Mutating an antibody Fv against a PemK/MazF family toxin

Our target was a type II toxin-antitoxin system PemK/MazF family toxin from Verrucomicrobiota.

Target sequence: MRLPLFSSRATSTPNLVGIQHPALDMLPTVLVCPLKDAEPVTNVRTSLEWEGREYTVLCDLARPINRRSLRRLGEVDAETSERIMEIFLNLLAL

Starting Fv, numbered sequentially along each chain: VH: QVQLVQSGAEVKKPGSSVKVSCKSSGGTRGLHFYSWVRQAPGQGLDWMGGIVPILGLTAYAQKFQGRVTISADIFSNTAYMELNSLTSEDTAVYFCARLTFLRGGRIEEVWGQGTTVTVSS VL: QSALTQPPAVSGTPGQRVTISCSGSDSNMEDAYVNWYQQFPGTAPKLLIYSNNKRPSVVPDRFSGSKSGTSASLAISGLQSEDEAEYYCAAIDPKEGSVVFGGGTQLTVL

Computed backbone of the complex, before any changes:
Amino acid sequence: MRLPLFSSRATSTPNLVGIQHPALDMLPTVLVCPLKDAEPVTNVRTSLEWEGREYTVLCDLARPINRRSLRRLGEVDAETSERIMEIFLNLLAL
Amino acid sequence: QVQLVQSGAEVKKPGSSVKVSCKSSGGTRGLHFYSWVRQAPGQGLDWMGGIVPILGLTAYAQKFQGRVTISADIFSNTAYMELNSLTSEDTAVYFCARLTFLRGGRIEEVWGQGTTVTVSS
Amino acid sequence: QSALTQPPAVSGTPGQRVTISCSGSDSNMEDAYVNWYQQFPGTAPKLLIYSNNKRPSVVPDRFSGSKSGTSASLAISGLQSEDEAEYYCAAIDPKEGSVVFGGGTQLTVL
């Protein structure tokens, strides 16, 4: 499974990664984790690379965003996507 | 074996409200999504809405928006559906279902036994 | 009236492969995920197929699903007398957060 990358702004630089889980498909919102430059990696924050830049995924700051506010820019590789989902499920004690 | 146990049958007058409960007997760790689906006598299935209890996120079918409230209590493993301003057209069996997403991308779904609601004068 | 069209009835004999169609429109099906449900008389529905073609672990692999454009199909291979039931498709639109069921198909095993 590959997670989508989004911008919530009028740019081509991603600032969000979506958590696509079948339980969430009926929601009018997408659950997303913020992407930040220069944030430290921790046990609840991991990294991803997109178009030669490195971002920190803030899994602990996941929040819902209206689907209509998002522009899809691409996909995260499968291994990174699995790591992000594992962290998210761990945070929920799932 | 996880079970969803729904509250008992109800007979209601037009204009009143009904609240149906759906209690999980425990179960599989995972991300839970509860849906409510009704079926009028001799008819097909009609999705009403659902909730992801741990996140507090809800969705409602447009047909029921404004008349239905779906809630959950994560500590008692119980989901609720309340339907207001009942008419005879709301006579149906009301089902709850829980979809659970497990690690490794697996899913499981379980249904309650259904709750018959009859709306008559 | 249902926004998704299913044939009202399909029949087959034990051991055969049968298919059940589900047709929608560009507005309710093109970008949707399709689920399939089985319902025996007097019981709750049971999920057979989710996300067009995926199967819960408890569902035998003789059940399969596919989706192309505005059409979806449930296939049942190795038909058994126990498969006699009502079958529903459902379209899940992630953009609008909605679920729409088809009208149902009665499968008779002869």

Every structure and binding outcome here was computed, and none was measured in an experiment.

We began with light-chain Y33L, in CDR-L1. The prediction was that it would make the binder more potent than the starting design. Leucine rested against the target's Asp25, just as tyrosine had. Elsewhere, heavy-chain Val52 reached the target's Leu27, while heavy-chain Trp47 left Met26. Perhaps the smaller side chain fitted this target loop more easily. This mutant became the incumbent, our best design so far.

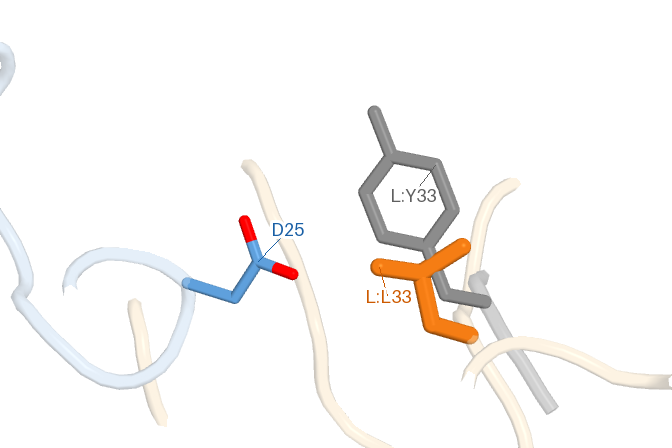
Light-chain Y33L beside the target's Asp25, with the old side chain gray, the new one orange and target residues blue. Throughout, dashed lines are the polar contacts of just the one model drawn; the text follows the consensus of the predictions, so the two can differ.

The predicted effect of light-chain V99W, in CDR-L3, was weaker binding. Valine had touched the target's Met26. Tryptophan touched Ala23 as well, but the binder shifted, and heavy-chain Leu31 lost the target's His21 and Ala23. The large ring may have fitted only by displacing the Fv, so we kept valine.

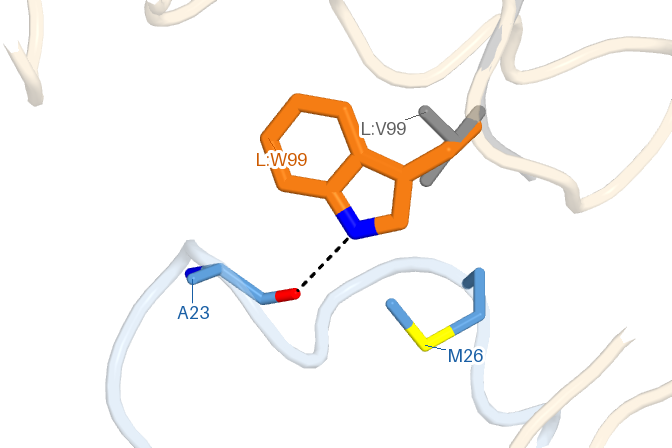
Light-chain V99W with the target's Ala23 and Met26, the old binder laid onto the new pose.

Heavy-chain V52I, in CDR-H2, gave a much worse predicted binder than the incumbent. Both side chains lay against the target's Leu24 and Leu27, so the contacts did not explain the drop. There may simply have been no room for another carbon. Valine stayed.

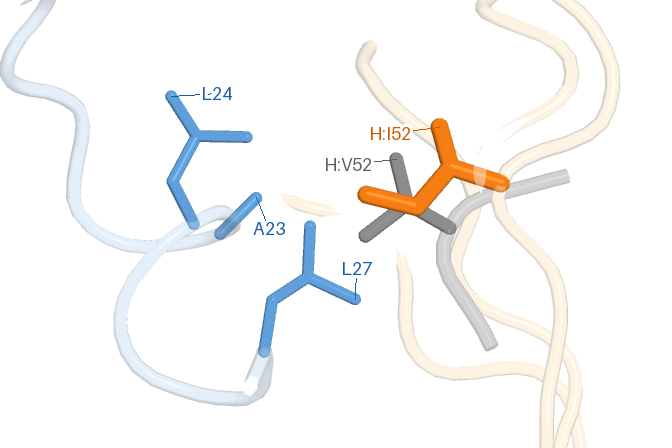
Heavy-chain V52I with the target's Ala23, Leu24 and Leu27.

Under light-chain K95R, in CDR-L3, the modelled affinity hardly moved. Lysine had grazed the target's Pro28 and Arg67, and arginine grazed only Arg67. We had traded one positive charge for another at the edge of the interface, and the incumbent stood.

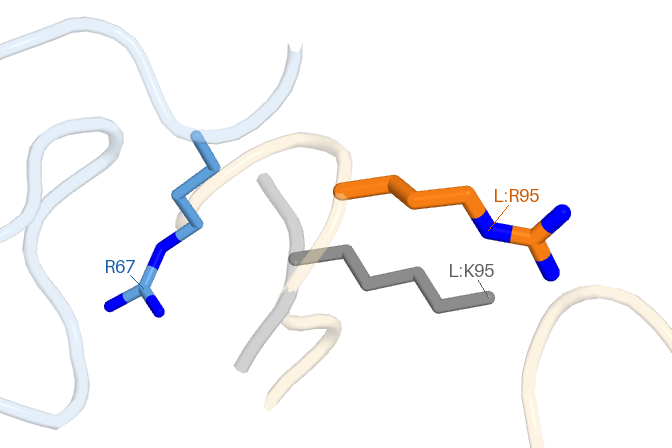
Light-chain K95R near the target's Arg67.

With light-chain D93L, also in CDR-L3, affinity was estimated to be higher than the incumbent's. Aspartate had made no lasting contact, and leucine only brushed the target's Asp25. Around it, though, heavy-chain Trp47 and Ala59 gained the target's Met26, and heavy-chain Phe33 gained Leu24, while heavy-chain Leu31 and Val52 gave up contacts. Removing a negative charge near Asp25 may have helped, or the binder's loop may have settled differently. We carried this mutation forward.

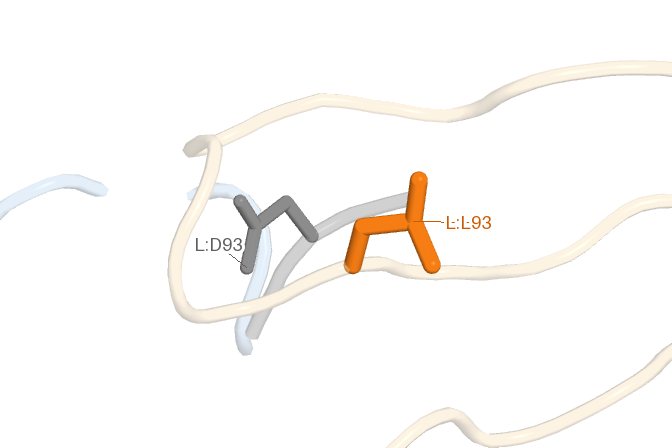
Light-chain D93L, with no target residue close enough to be drawn.

Heavy-chain L99I, in CDR-H3, was expected to improve binding. Leucine had only skimmed the target's Ala23, and isoleucine had no consistent contact at all. However, the backbone of heavy-chain Gly105 formed a hydrogen bond with the target's His21, and light-chain Leu33 met Ala23, although heavy-chain Val52 and Ile54 lost contacts. I would infer an indirect effect, with branching near the backbone reshaping CDR-H3. This became the incumbent.

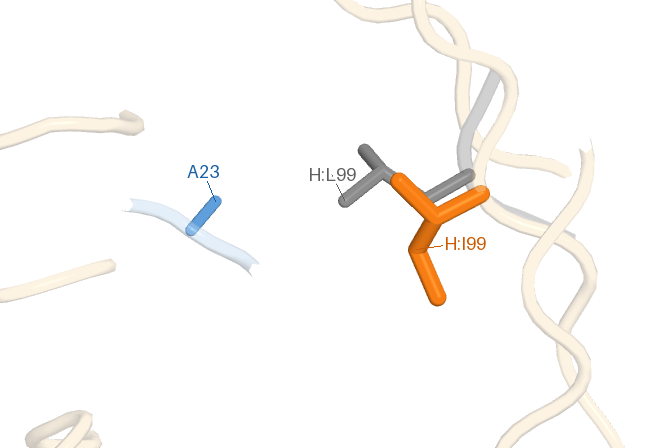
Heavy-chain L99I near the target's Ala23.

Light-chain P94G, in CDR-L3, was predicted to leave the binder far less potent. Proline had leaned on the target's Asp25, whereas glycine made a backbone hydrogen bond to Arg67. Heavy-chain Leu31 gained contacts, but heavy-chain Phe33 lost the target's Leu24, and heavy-chain Trp47 and Ala59 lost Met26. Proline restrains a backbone and glycine frees it, so the new bond plausibly could not make up for a looser loop. We kept proline.

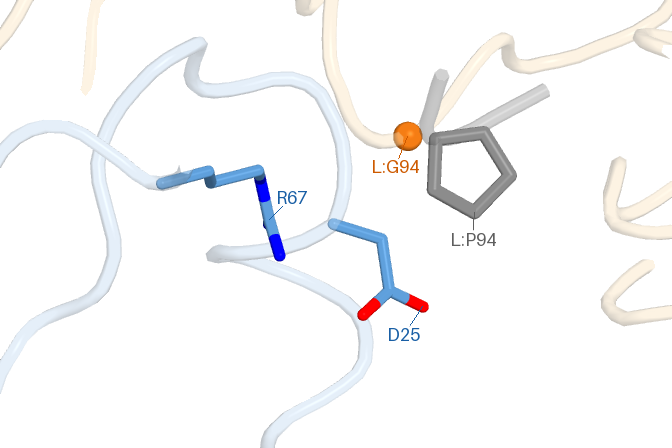
Light-chain P94G with the target's Asp25 and Arg67.

The predicted effect of heavy-chain F33W, in CDR-H1, was much weaker binding. Tryptophan kept phenylalanine's contacts with the target's Leu24 and Met26 and added Leu27. But heavy-chain Leu31 came away from the target's Leu94, and light-chain Leu33 from Ala23. The double ring may have been too broad for this hydrophobic patch, and we set it aside.

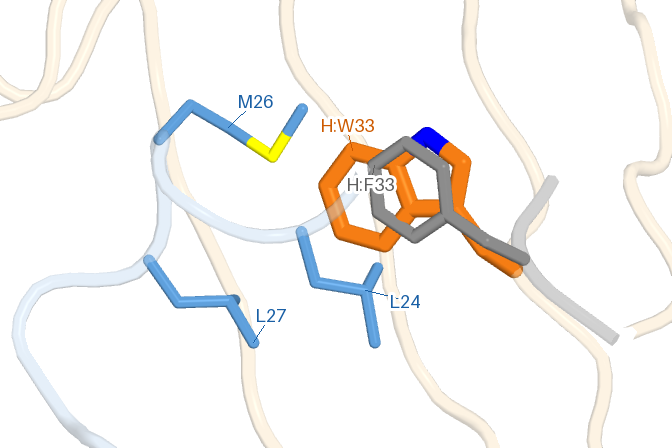
Heavy-chain F33W with the target's Leu24, Met26 and Leu27.

Light-chain I92A, in CDR-L3, gave a far poorer binder in the prediction. Isoleucine had spanned the target's Ala23, Asp25 and Met26, while alanine reached only Met26. The pose changed, and heavy-chain Ala59 lost the target's Met26 and Leu27. Isoleucine's bulk apparently helped seat the Fv on this loop, and it stayed.

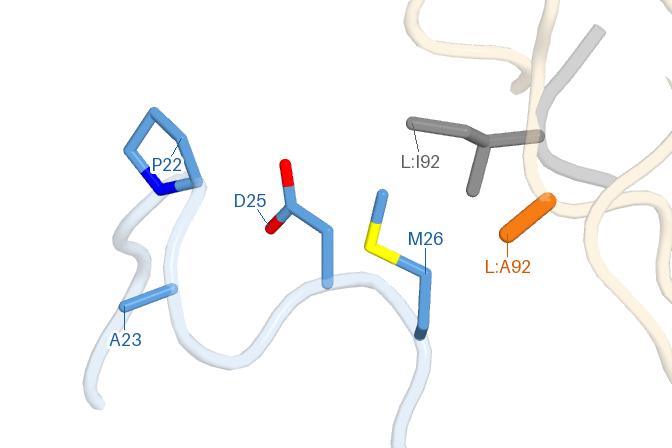
Light-chain I92A with the target's Pro22, Ala23, Asp25 and Met26.

Under heavy-chain F33M, the computed affinity fell sharply. Methionine touched the target's Leu24 and Met26, as phenylalanine had, and heavy-chain Leu31 lost the target's Leu94. So being hydrophobic seemed insufficient here, perhaps because a flexible chain could not supply a ring's flat, rigid surface. The incumbent held.

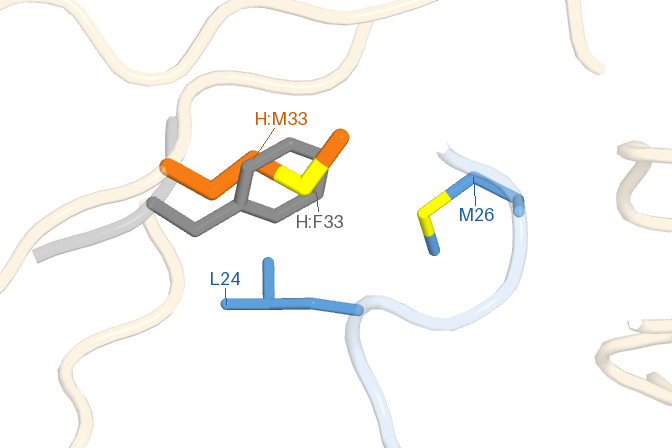
Heavy-chain F33M with the target's Leu24 and Met26.

For heavy-chain G30D, in CDR-H1, affinity was estimated to be lower than the incumbent's. Both residues only grazed the target's Leu94. However, heavy-chain Leu31 lost that leucine, and heavy-chain Arg103 lost its hydrogen bond to the target's Asn90. Aspartate may have constrained the loop or placed an unwelcome charge near the target's C-terminus. We retained glycine.

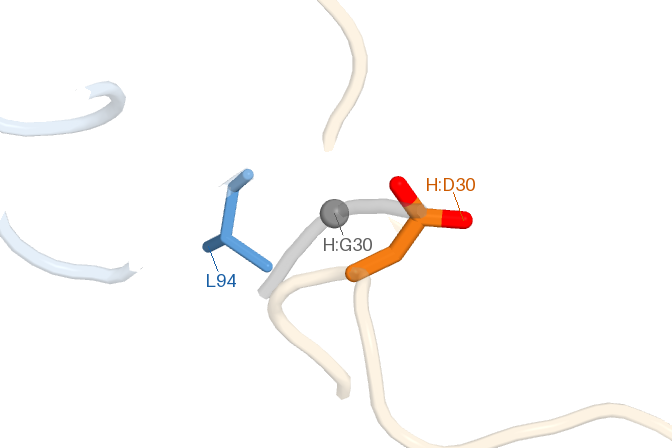
Heavy-chain G30D beside the target's Leu94.

With light-chain G97S, in CDR-L3, binding was predicted to improve. Glycine had made only glancing contact with the target's Met26, whereas serine settled against Pro28. Light-chain Pro94 also gained the target's Arg67, and heavy-chain Arg29 reached the target's Leu94. A small side chain may have added surface while steadying the loop. This mutant took over as the incumbent.

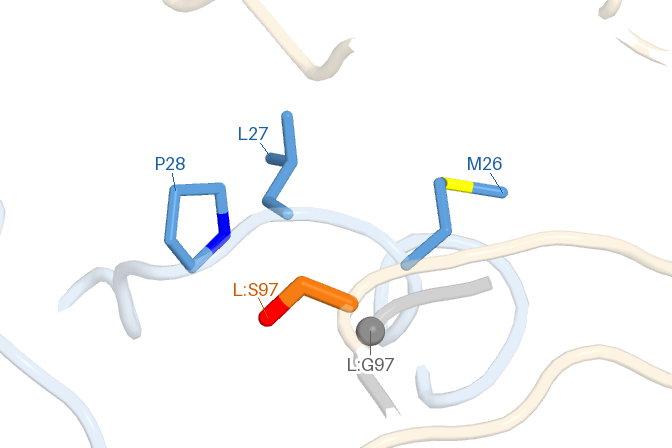
Light-chain G97S with the target's Met26, Leu27 and Pro28.

Heavy-chain F33I was expected to make the binder much less potent. Isoleucine held the target's Leu24 but lost Met26, and light-chain Pro94 parted from the target's Arg67. The shorter, branched side chain presumably could not bridge the patch as the ring had. Phenylalanine remained.

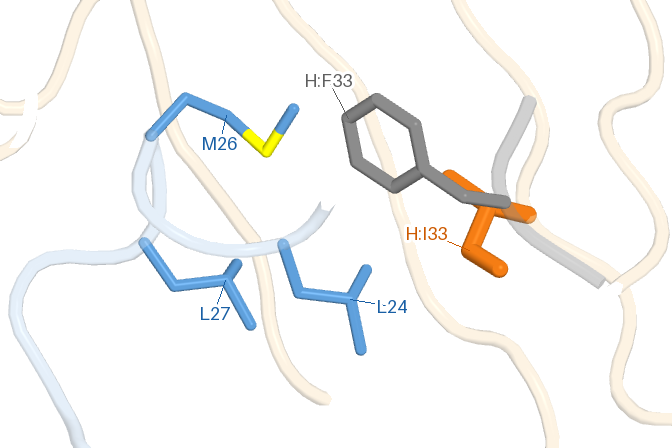
Heavy-chain F33I with the target's Leu24, Met26 and Leu27.

The modelled effect of light-chain L33G was a large loss of binding. Leucine had by then been resting on the target's Pro22, and glycine made no stable contact. The Fv moved, and heavy-chain Leu31 lost the target's Leu94. So although leucine had outdone tyrosine, the position still seemed to need some hydrophobic bulk. We kept leucine.

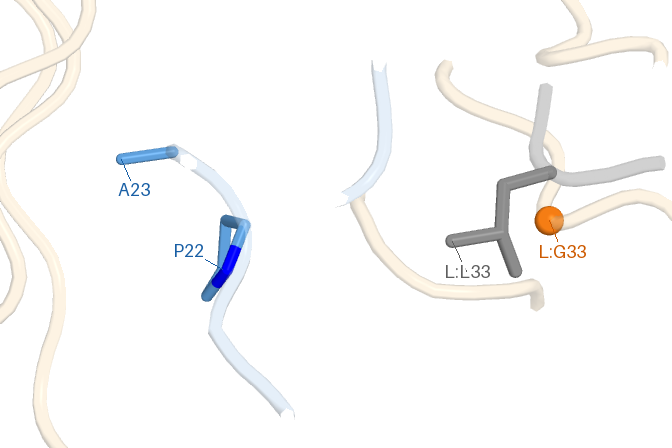
Light-chain L33G with the target's Pro22 and Ala23.

Heavy-chain F33Y was predicted to bind about as well as the incumbent. Tyrosine preserved the contacts with the target's Leu24 and Met26, and heavy-chain Val52 picked up Leu24. Set beside tryptophan, methionine and isoleucine, this suggested that a single six-membered aromatic ring was what suited the site. With no clear gain, the incumbent stayed.

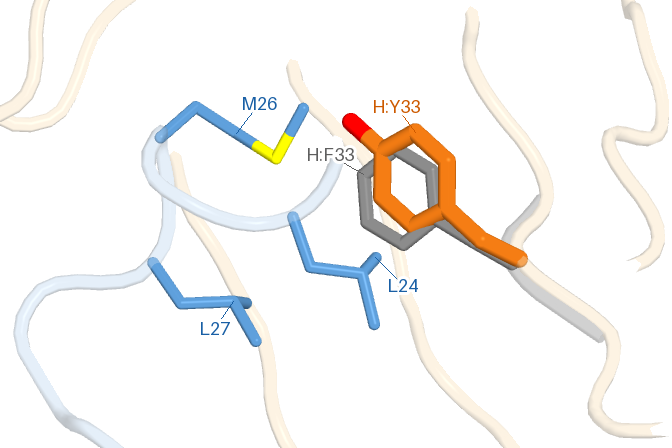
Heavy-chain F33Y with the target's Leu24, Met26 and Leu27.

Our best design overall therefore carried light-chain Y33L, D93L and G97S together with heavy-chain L99I. It was predicted to bind far better than the start, through a confidently modelled interface.

Final Fv: VH: QVQLVQSGAEVKKPGSSVKVSCKSSGGTRGLHFYSWVRQAPGQGLDWMGGIVPILGLTAYAQKFQGRVTISADIFSNTAYMELNSLTSEDTAVYFCARITFLRGGRIEEVWGQGTTVTVSS VL: QSALTQPPAVSGTPGQRVTISCSGSDSNMEDALVNWYQQFPGTAPKLLIYSNNKRPSVVPDRFSGSKSGTSASLAISGLQSEDEAEYYCAAILPKESSVVFGGGTQLTVL

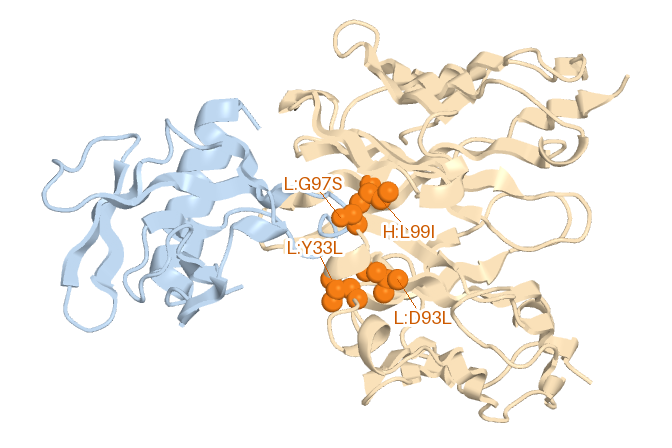
The whole final complex, with the target pale blue, the binder pale orange and the side chains that differ from the start as orange spheres.

So what did this target want? The predictions favored a close, largely hydrophobic fit around its loop from His21 to Pro28. That meant phenylalanine or tyrosine at heavy-chain 33, valine at heavy-chain 52 and light-chain 99, leucine at light-chain 33, and isoleucine at light-chain 92. Proline at light-chain 94 and serine at light-chain 97 completed that grip, while leucine at light-chain 93 and isoleucine at heavy-chain 99 seemed to help indirectly.

At the target's C-terminal end, heavy-chain Arg103 made a salt bridge with Glu86 and hydrogen bonds to Asn90 and the Leu94 backbone, and heavy-chain Leu31 and Ile54 added hydrophobic contact, though we never varied those residues. The predictions argued against enlarging the two valines, stripping light-chain 33, 92 or 94 down to glycine or alanine, placing aspartate at heavy-chain 30 or light-chain 93, and trading the ring at heavy-chain 33 for a broader or nonaromatic side chain.